# Designing an antibody Fv against a DjlA domain-containing protein

The target is the co-chaperone DjlA N-terminal domain-containing protein from Planctomycetota.

Target sequence (residues cited without a prefix): MADFPEPADERGDSAESCSDVPDGAAVFPLIPDELGIHPLLLAVIHAVVFFDGSDVEVINDAAANEALNYFATYLQRLRGPDLMRIREDMDCLIAFGKQEGWPKEEMQFLQGFLKEFGVGQGKVQQDVL

Starting Fv (heavy chain H: and light chain L:, each numbered sequentially): VH: EVQLVQSGRGLVRPGGSLRLSCAASGFTFSEYAMSWVRQGPGMGLEWVSTIRDKGEKTYYVDSVKGRFTISRDNSKDTLFLHMTSLRAEDTAVYYCAKLGKRFNQPHYIGSWGQGTLVTVSS VL: DIVMTQSPSTLSASVGDRVTITCRASQSIGRNLAWYQQKPGKAPKLLMYKASYLETGVPSRFSGSGSGTEFTLTISSLQTDDFATYYCQKEKSHPLTFGPGTKVEIK

Backbone model:
Amino acid sequence: MADFPEPADERGDSAESCSDVPDGAAVFPLIPDELGIHPLLLAVIHAVVFFDGSDVEVINDAAANEALNYFATYLQRLRGPDLMRIREDMDCLIAFGKQEGWPKEEMQFLQGFLKEFGVGQGKVQQDVL
Amino acid sequence: EVQLVQSGRGLVRPGGSLRLSCAASGFTFSEYAMSWVRQGPGMGLEWVSTIRDKGEKTYYVDSVKGRFTISRDNSKDTLFLHMTSLRAEDTAVYYCAKLGKRFNQPHYIGSWGQGTLVTVSS
Amino acid sequence: DIVMTQSPSTLSASVGDRVTITCRASQSIGRNLAWYQQKPGKAPKLLMYKASYLETGVPSRFSGSGSGTEFTLTISSLQTDDFATYYCQKEKSHPLTFGPGTKVEIK
């Protein structure tokens, strides 16, 4: 009784069966595998969009802000070749979003992502060159 | 270029009613949340109300709950604020405001109308 | 409800000065903060959102920083066009409360 599958739309895959994501949830687009973008970067970006962009009725705002603070903390540990790879992958993602005609606000998010999270802003990483 | 052109009546007695309107152009009105923000004489800005892009959800500052109703007509690209039981402290310039969005969620105010002065006095 | 405060309420500075305005929230709001500029008799204008994202067309001498409960707006080299009142606003979660404003006067 309690194991009845989620309500499959017996009328086929209509709009009703494709709307299992809660209203107000923010979801980052699926990125083609062919771009070769680091899967962990994509996972983190997707999580950031979900926590930061979702309505407060879906994601409690205080909890989201706490999670985003931890994302920033760990992302700020990126250094050396790992940081260079992430910068290259972000440039690739930005170019893809431009090609796909993504909205201005989404493009500004991607273009500001590393700076917003403080990635690579430590003077030791940038100033030693 | 986003344009928010406001109209509506500016003078009313305490206890009276007034309806403000705001005609939108230069963007797809039905895709954006809208707000009203007011500024009393010599005062700072106060957020008053927000309505989601389809009208499915509304928010109000506590001081206007039960007296003000925000609404929109997406077929005519128009935002409204219906004000009733008006008080002297409601005297302000009322701004129509378009919210920006990130990932389809409203966040900040991207654009402002020219303002409508509402005076509540006997 | 989250209370937004700003300091100073008024400041005087000369053209070329570095100016810093502070906004404080009574509880953490993450980076959900916007800054607006308002000149007398005019509607406000968005300067930046999410604490640090500069709106299109806003000069690069404006910058923002902060998270949690304390935020700053910095004008690196004050220009005559920057004489205005500056408001912060908590964004995203409702109510979208404004700070009381900081008036920047040119000496």
């Amino acid at each position: 009784m309690a194991d009845f599958p989620e309500p499959a739309d017996e009328r086929g895959d209509s709009a009703e069966s494709c709307s299992d994501v809660p209203d107000g949830a923010a979801v980052f687009p699926l990125i083609p595998d062919e771009l070769g973008i680091h899967p962990l970067l994509l996972a983190v970006i997707h999580a950031v969009v979900f926590f930061d962009g979702s309505d407060v009725e879906v994601i409690n705002d205080a909890a989201a802000n706490e999670a985003l603070n931890y994302f920033a903390t760990y992302l700020q540990r990126l250094r050396g070749p790992d940081l260079m790879r992430i910068r290259e992958d972000m440039d690739c993602l930005i170019a893809f979003g431009k090609q796909e005609g993504w909205p201005k606000e989404e493009m500004q998010f991607l273009q500001g992502f590393l700076k917003e999270f403080g990635v690579g802003q430590g003077k030791v990483q940038q100033d030693v060159l | 270029e986003v344009q928010l052109v406001q109209s509506g009546r500016g003078l009313v007695r305490p206890g009276g009613s007034l309806r403000l309107s705001c005609a939108a152009s230069g963007f797809t009105f039905s895709e954006y949340a809208m707000s009203w923000v007011r500024q009393g004489p010599g005062m700072g800005l106060e957020w008053v109300s927000t309505i989601r892009d389809k009208g499915e959800k509304t928010y109000y500052v506590d001081s206007v709950k039960g007296r003000f109703t925000i609404s929109r007509d997406n077929s005519k690209d128009t935002l409204f604020l219906h004000m009733t039981s008006l008080r002297a402290e409601d005297t302000a310039v009322y701004y129509c405001a378009k919210l920006g969005k990130r990932f389809n969620q409203p966040h900040y105010i991207g654009s402002w109308g020219q303002g409508t002065l509402v005076t509540v006095s006997s | 409800d989250i209370v937004m405060t700003q300091s100073p309420s008024t400041l005087s500075a000369s053209v070329g000065d570095r100016v810093t305005i502070t906004c404080r929230a009574s509880q953490s709001i993450g980076r959900n903060l916007a800054w607006y500029q308002q000149k007398p008799g005019k509607a406000p204008k968005l300067l930046m959102y999410k604490a640090s994202y500069l709106e299109t067309g806003v000069p690069s001498r404006f910058s923002g920083s902060g998270s949690g409960t304390e935020f700053t707006l910095t004008i690196s080299s004050l220009q005559t066009d920057d004489f205005a009142t500056y408001y912060c606003q908590k964004e995203k979660s409702h109510p979208l409360t404004f700070g009381p404003g900081t008036k920047v006067e040119i000496k």

All structures and binding effects described here are computed predictions rather than experimental measurements.

## Design 1: L:H94Y

The L:H94Y variant is assessed first, and its predicted binding is stronger than that of the starting sequence. Neither side chain at this CDR-L3 position contacts the target steadily. Elsewhere, H:Tyr59 gains a hydrogen bond to Glu57 while L:Ser93 loses one to Asp61, so the benefit may be indirect. This variant becomes the parent sequence.

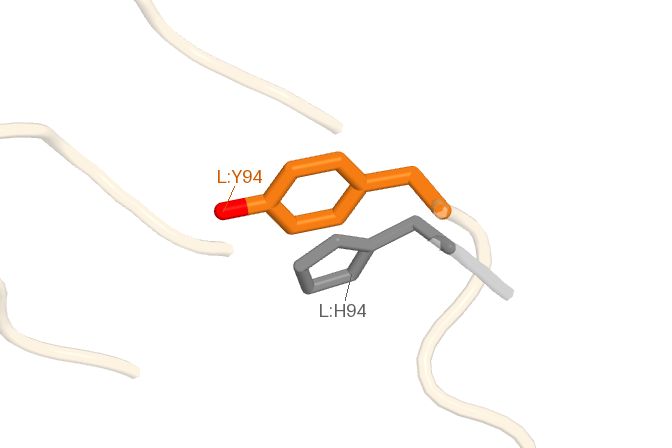
L:H94Y, with the old side chain gray and the new one orange; target residues, blue in close-ups, are too distant to appear here. The close-ups each come from a single predicted structure, whose polar contacts are dashed; the text goes by what most predictions agree on, which may be fewer bonds.

## Design 2: L:Y53F

The L:Y53F variant is predicted to bind less strongly than the parent sequence. In CDR-L2, L:Tyr53 rests against Gln108, Phe109 and Glu116, whereas phenylalanine reaches only Gln108. The hydroxyl may suit this partly polar surface, and tyrosine stays.

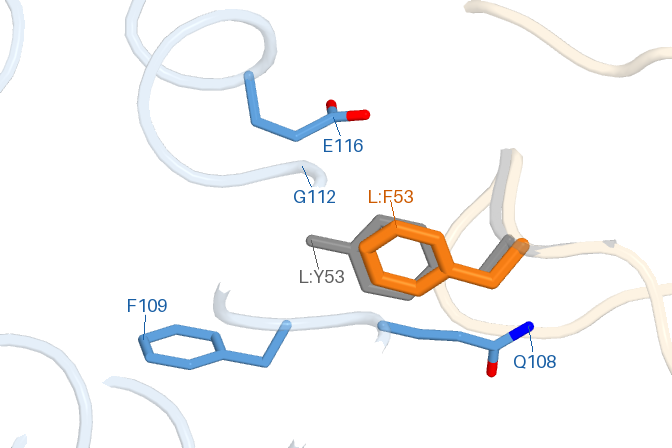
L:Y53F with target residues Gln108, Phe109, Gly112 and Glu116.

## Design 3: L:S93G

According to the prediction, L:S93G makes the binder worse at holding the target. L:Ser93 only brushes Val56 and Asp61, and glycine keeps just the Val56 contact. Other contacts are both gained and lost. Glycine may make CDR-L3 too flexible, and serine is retained.

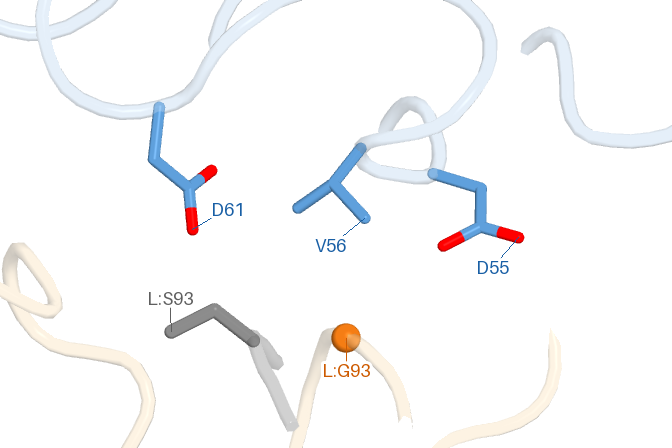
L:S93G with target residues Asp55, Val56 and Asp61.

## Design 4: L:I29V + L:G30D + L:Y49F

In models of the complex, L:I29V + L:G30D + L:Y49F binds far less favorably than the parent sequence. Both CDR-L1 positions lose their faint contact with Asn65, and L:Asp30 brings a negative charge near Asp61. Framework residue L:Phe49 cannot make tyrosine's hydrogen bond to Gln108. The pose shifts, and H:Glu56 approaches Asp23. Charge repulsion plausibly contributes, but no mutation is isolated, and none is kept.

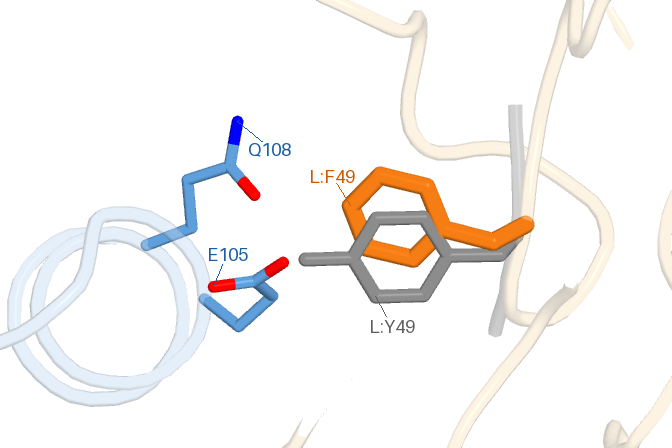
L:Y49F with target residues Glu105 and Gln108.

## Design 5: L:Y49F + L:S52T

Owing to L:Y49F + L:S52T, the modeled complex weakens. L:Phe49 lies against Glu105 and Gln108 but again lacks the hydrogen bond, and H:Glu56 again nears Asp23. L:Thr52 hydrogen-bonds to Glu116, where serine had no steady contact, but this apparently does not compensate. The parent sequence stands.

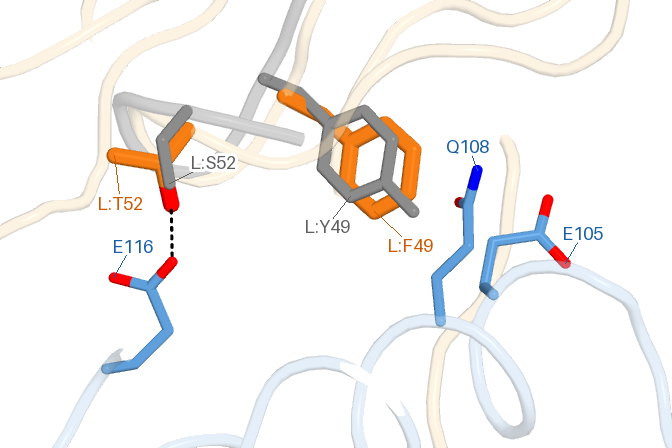
L:Y49F + L:S52T with target residues Glu105, Gln108 and Glu116.

## Design 6: H:R52L + H:R102F + L:G30F

What is modeled here is H:R52L + H:R102F + L:G30F, and it appears to enhance binding. In CDR-H3, H:Arg102 forms a salt bridge with Asp52 and touches Glu105; phenylalanine instead packs against Asp52, Gly53 and Phe109. Where L:Gly30 merely grazes Asn65, L:Phe30 reaches Asp52, Asn65, Leu68 and Phe117. H:His107 also gains a hydrogen bond to the Gly53 backbone, while H:Leu52 gives up arginine's salt bridge with Asp55.

Covering hydrophobic surface with aromatic rings probably outweighs the lost ion pairs, although the individual contributions cannot be separated. All three mutations enter the parent sequence.

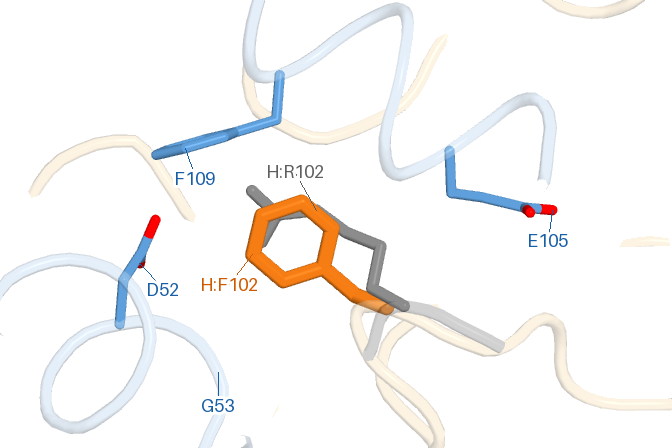
H:R102F with target residues Asp52, Gly53, Glu105 and Phe109.

## Design 7: L:Y53F

L:Y53F is now assessed in the new parent sequence, and its predicted binding is weaker. Phenylalanine keeps tyrosine's contacts with Gln108 and Phe109 and adds Glu116, so the contacts do not explain the loss. Tyrosine is preferred in both backgrounds and remains.

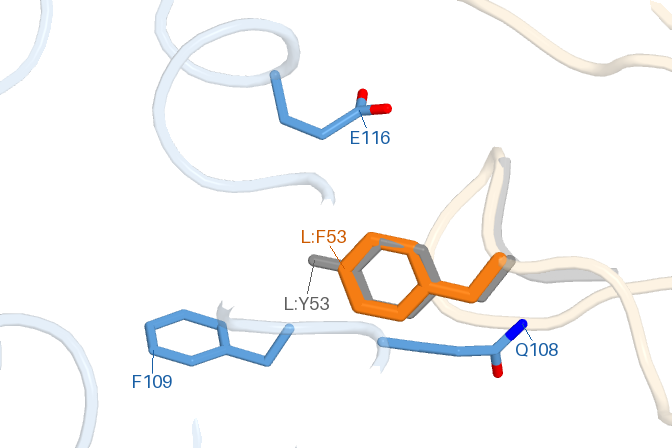
L:Y53F with target residues Gln108, Phe109 and Glu116.

## Design 8: H:K101Y + H:F102H + L:I29S

The H:K101Y + H:F102H + L:I29S variant is expected to bind much less strongly. H:Tyr101 and L:Ser29, like the residues they replace, only skim Glu105 and Asn65, respectively. H:His102 hydrogen-bonds to Asp52 but abandons the packing against Gly53 and Phe109, and neighboring H:Phe103 loses Phe28. A polar ring may suit this patch poorly, though the other mutations could contribute. None is carried forward.

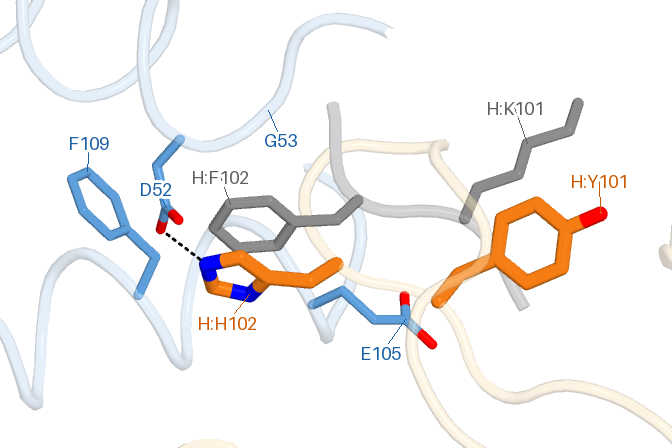
H:F102H + H:K101Y with target residues Asp52, Gly53, Glu105 and Phe109.

## Design 9: H:F102L + L:K92R

According to the prediction, H:F102L + L:K92R makes the binder far worse at holding the target. H:Leu102 lies against Glu105 and Glu106 rather than in phenylalanine's site, and H:His107 loses Gly53. L:Arg92 still touches Asp61 but lacks lysine's salt bridge to it. This design alone cannot show which mutation matters more, and both are dropped.

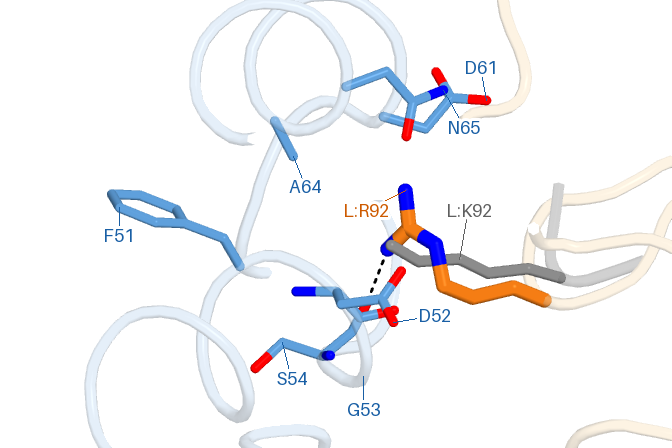
L:K92R with target residues including Phe51, Asp52, Ser54 and Asp61.

## Design 10: L:S52R + L:K92W

In the modeled complex, L:S52R + L:K92W binds far less favorably. In the parent sequence, L:Ser52 hydrogen-bonds to Glu116, while L:Lys92 pairs with Asp61 and hydrogen-bonds to the backbone of Phe51 and Asp52. The variant cannot be placed reliably on the target, so its contacts are unknown. Bulky, uncharged tryptophan may not fit lysine's polar site. Neither mutation is kept.

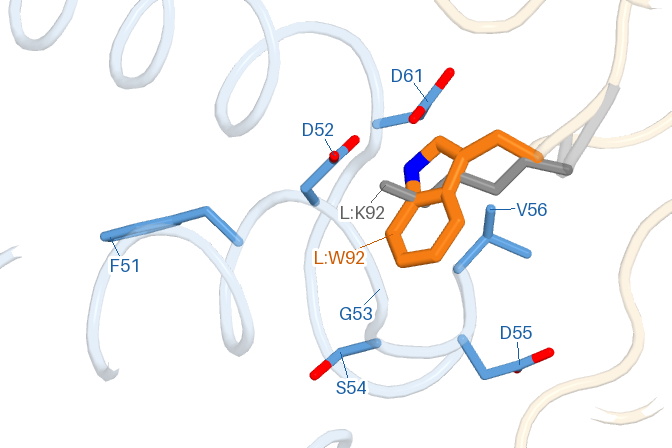
L:K92W laid onto the parent pose, with target residues including Phe51, Asp52 and Asp61.

## Design 11: H:Y108K + L:K50R + L:Y94H

Owing to H:Y108K + L:K50R + L:Y94H, the predicted complex weakens greatly. H:Lys108 replaces tyrosine's hydrogen bond to Glu105 with a salt bridge, L:Arg50 preserves the salt bridge to Asp52, and L:His94 grazes Asp55 instead of Val56. However, the pose shifts, separating H:Phe102 from Asp52 and H:His107 from Gly53. An added ion pair apparently cannot offset the disturbed fit, and the parent sequence stands.

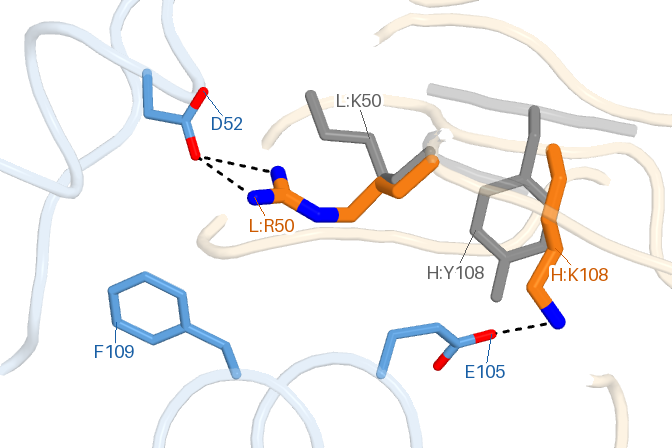
H:Y108K + L:K50R with target residues Asp52, Glu105 and Phe109, the parent laid onto the new pose.

## Design 12: H:L52K + H:L99I

The modeled change is H:L52K + H:L99I, and it appears to enhance binding. H:Leu52 has no steady partner, whereas lysine restores the CDR-H2 salt bridge with Asp55. Neither H:Leu99 nor H:Ile99 contacts the target steadily, and L:Phe30 loses its contact with Asp52. The recovered charge pair is the likelier cause, although it is not isolated. Both mutations join the parent sequence.

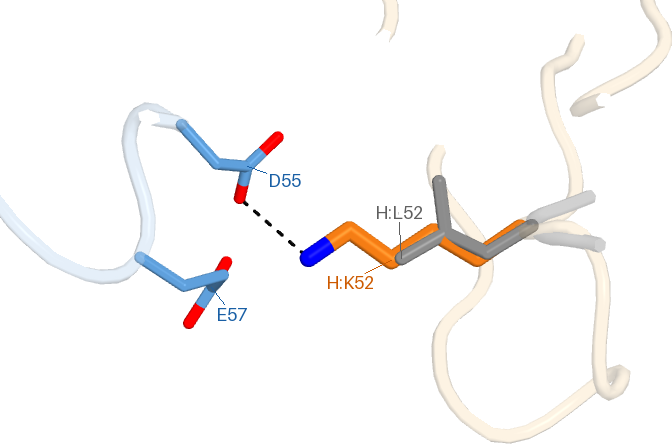
H:L52K with target residues Asp55 and Glu57.

## Design 13: L:K92R

L:K92R is assessed alone, and its predicted binding is about on par with that of the parent sequence. Arginine loses the Asp61 salt bridge but keeps the backbone hydrogen bonds to Phe51 and Asp52 and adds one to Ser54, perhaps an even trade. This points to H:F102L as the main liability in Design 9, though the background differs. Lysine stays.

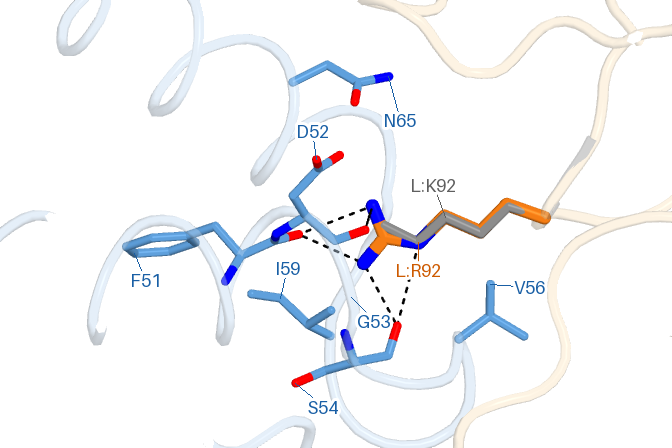
L:K92R with target residues including Phe51, Asp52 and Ser54.

## Design 14: L:I29S + L:Y53N + L:S93I

The L:I29S + L:Y53N + L:S93I variant is predicted to bind much less strongly. L:Asn53 keeps tyrosine's contact with Gln108 but loses Phe109. L:Ile93 touches Val56 and Asp61 but cannot make serine's hydrogen bond to Asp61, while L:Ser29, like isoleucine, only grazes Asn65. Lost aromatic and polar contacts may both matter, and none of the mutations is kept.

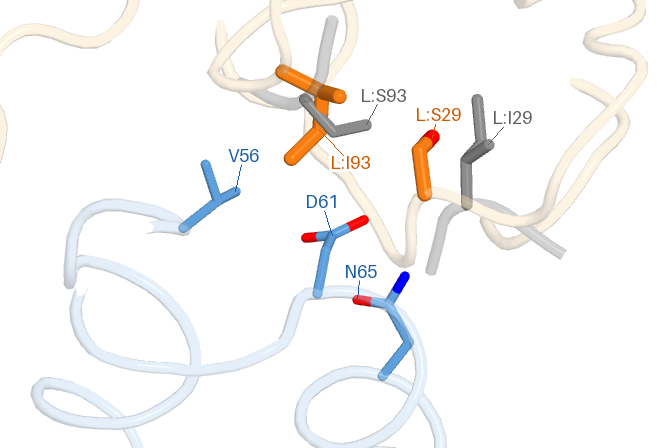
L:S93I + L:I29S with target residues Val56, Asp61 and Asn65.

## Design 15: H:F102P + H:Y108K + L:R31Y

According to the prediction, H:F102P + H:Y108K + L:R31Y makes the binder far worse at holding the target. H:Pro102 touches Glu105 instead of Asp52, Gly53 and Phe109, and H:Gln105 loses packing against Ala25 and Ala26, suggesting a distorted CDR-H3. H:Lys108 loses the hydrogen bond to Glu105. L:Tyr31 trades the Glu116 salt bridge for broader packing and a hydrogen bond to Asp52. Any of these could contribute, and the parent sequence is unchanged.

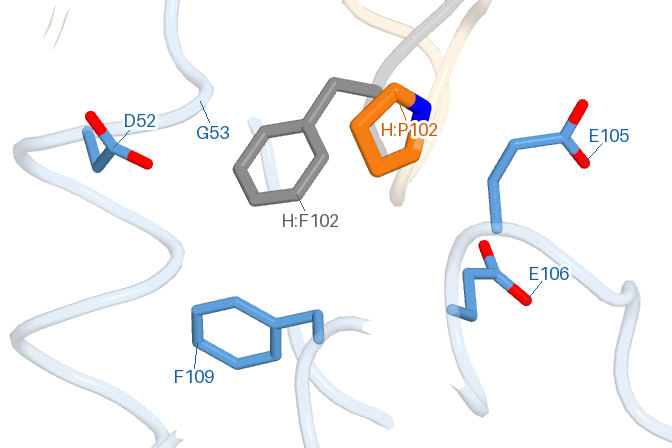
H:F102P with target residues Asp52, Gly53, Glu105, Glu106 and Phe109.

## What the target favors

Design 12 is the best overall, with far better predicted binding than the start. Its net mutations are H:R52K + H:L99I + H:R102F + L:G30F + L:H94Y.

Final sequence: VH: EVQLVQSGRGLVRPGGSLRLSCAASGFTFSEYAMSWVRQGPGMGLEWVSTIKDKGEKTYYVDSVKGRFTISRDNSKDTLFLHMTSLRAEDTAVYYCAKIGKFFNQPHYIGSWGQGTLVTVSS VL: DIVMTQSPSTLSASVGDRVTITCRASQSIFRNLAWYQQKPGKAPKLLMYKASYLETGVPSRFSGSGSGTEFTLTISSLQTDDFATYYCQKEKSYPLTFGPGTKVEIK

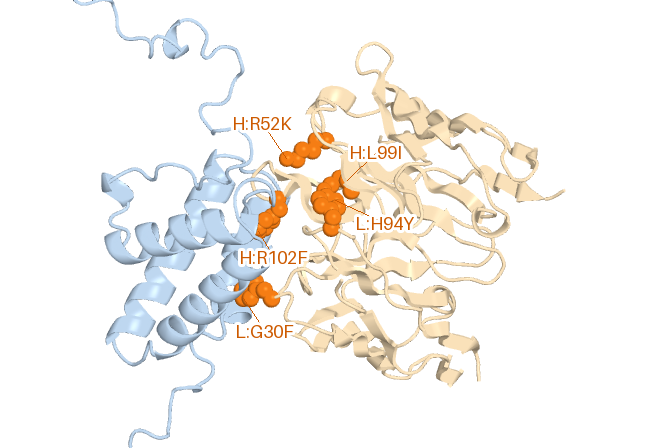
The final complex, with the target pale blue, the binder pale orange and side chains that differ from the start as orange spheres.

The predictions favor aromatic side chains on the hydrophobic patches of this acidic target. H:Phe102 covers Gly53 and Phe109, H:Phe103 meets Phe28, Val49 and Phe109, and L:Phe30 reaches Leu68 and Phe117. Beside Gln108, designs that retain L:Tyr49 and L:Tyr53 fare better, and L:Tyr94 is preferred to histidine near Val56.

Around these rings, the favored design pairs positive charges with carboxylates: H:Lys52 with Asp55, L:Lys50 with Asp52, L:Arg31 with Glu116 and L:Lys92 with Asp61, although L:Arg92 is tolerated. H:Tyr59, H:Gln105, H:His107, H:Tyr108 and L:Ser93 supply hydrogen bonds.

The predictions disfavor designs that replace H:Phe102 with histidine, leucine or proline, remove interface hydroxyls, put an acid near Asp61 or introduce L:Trp92. Most of these warnings come from combined mutations; only the losses at L:Tyr53 and L:Ser93 are shown in isolation.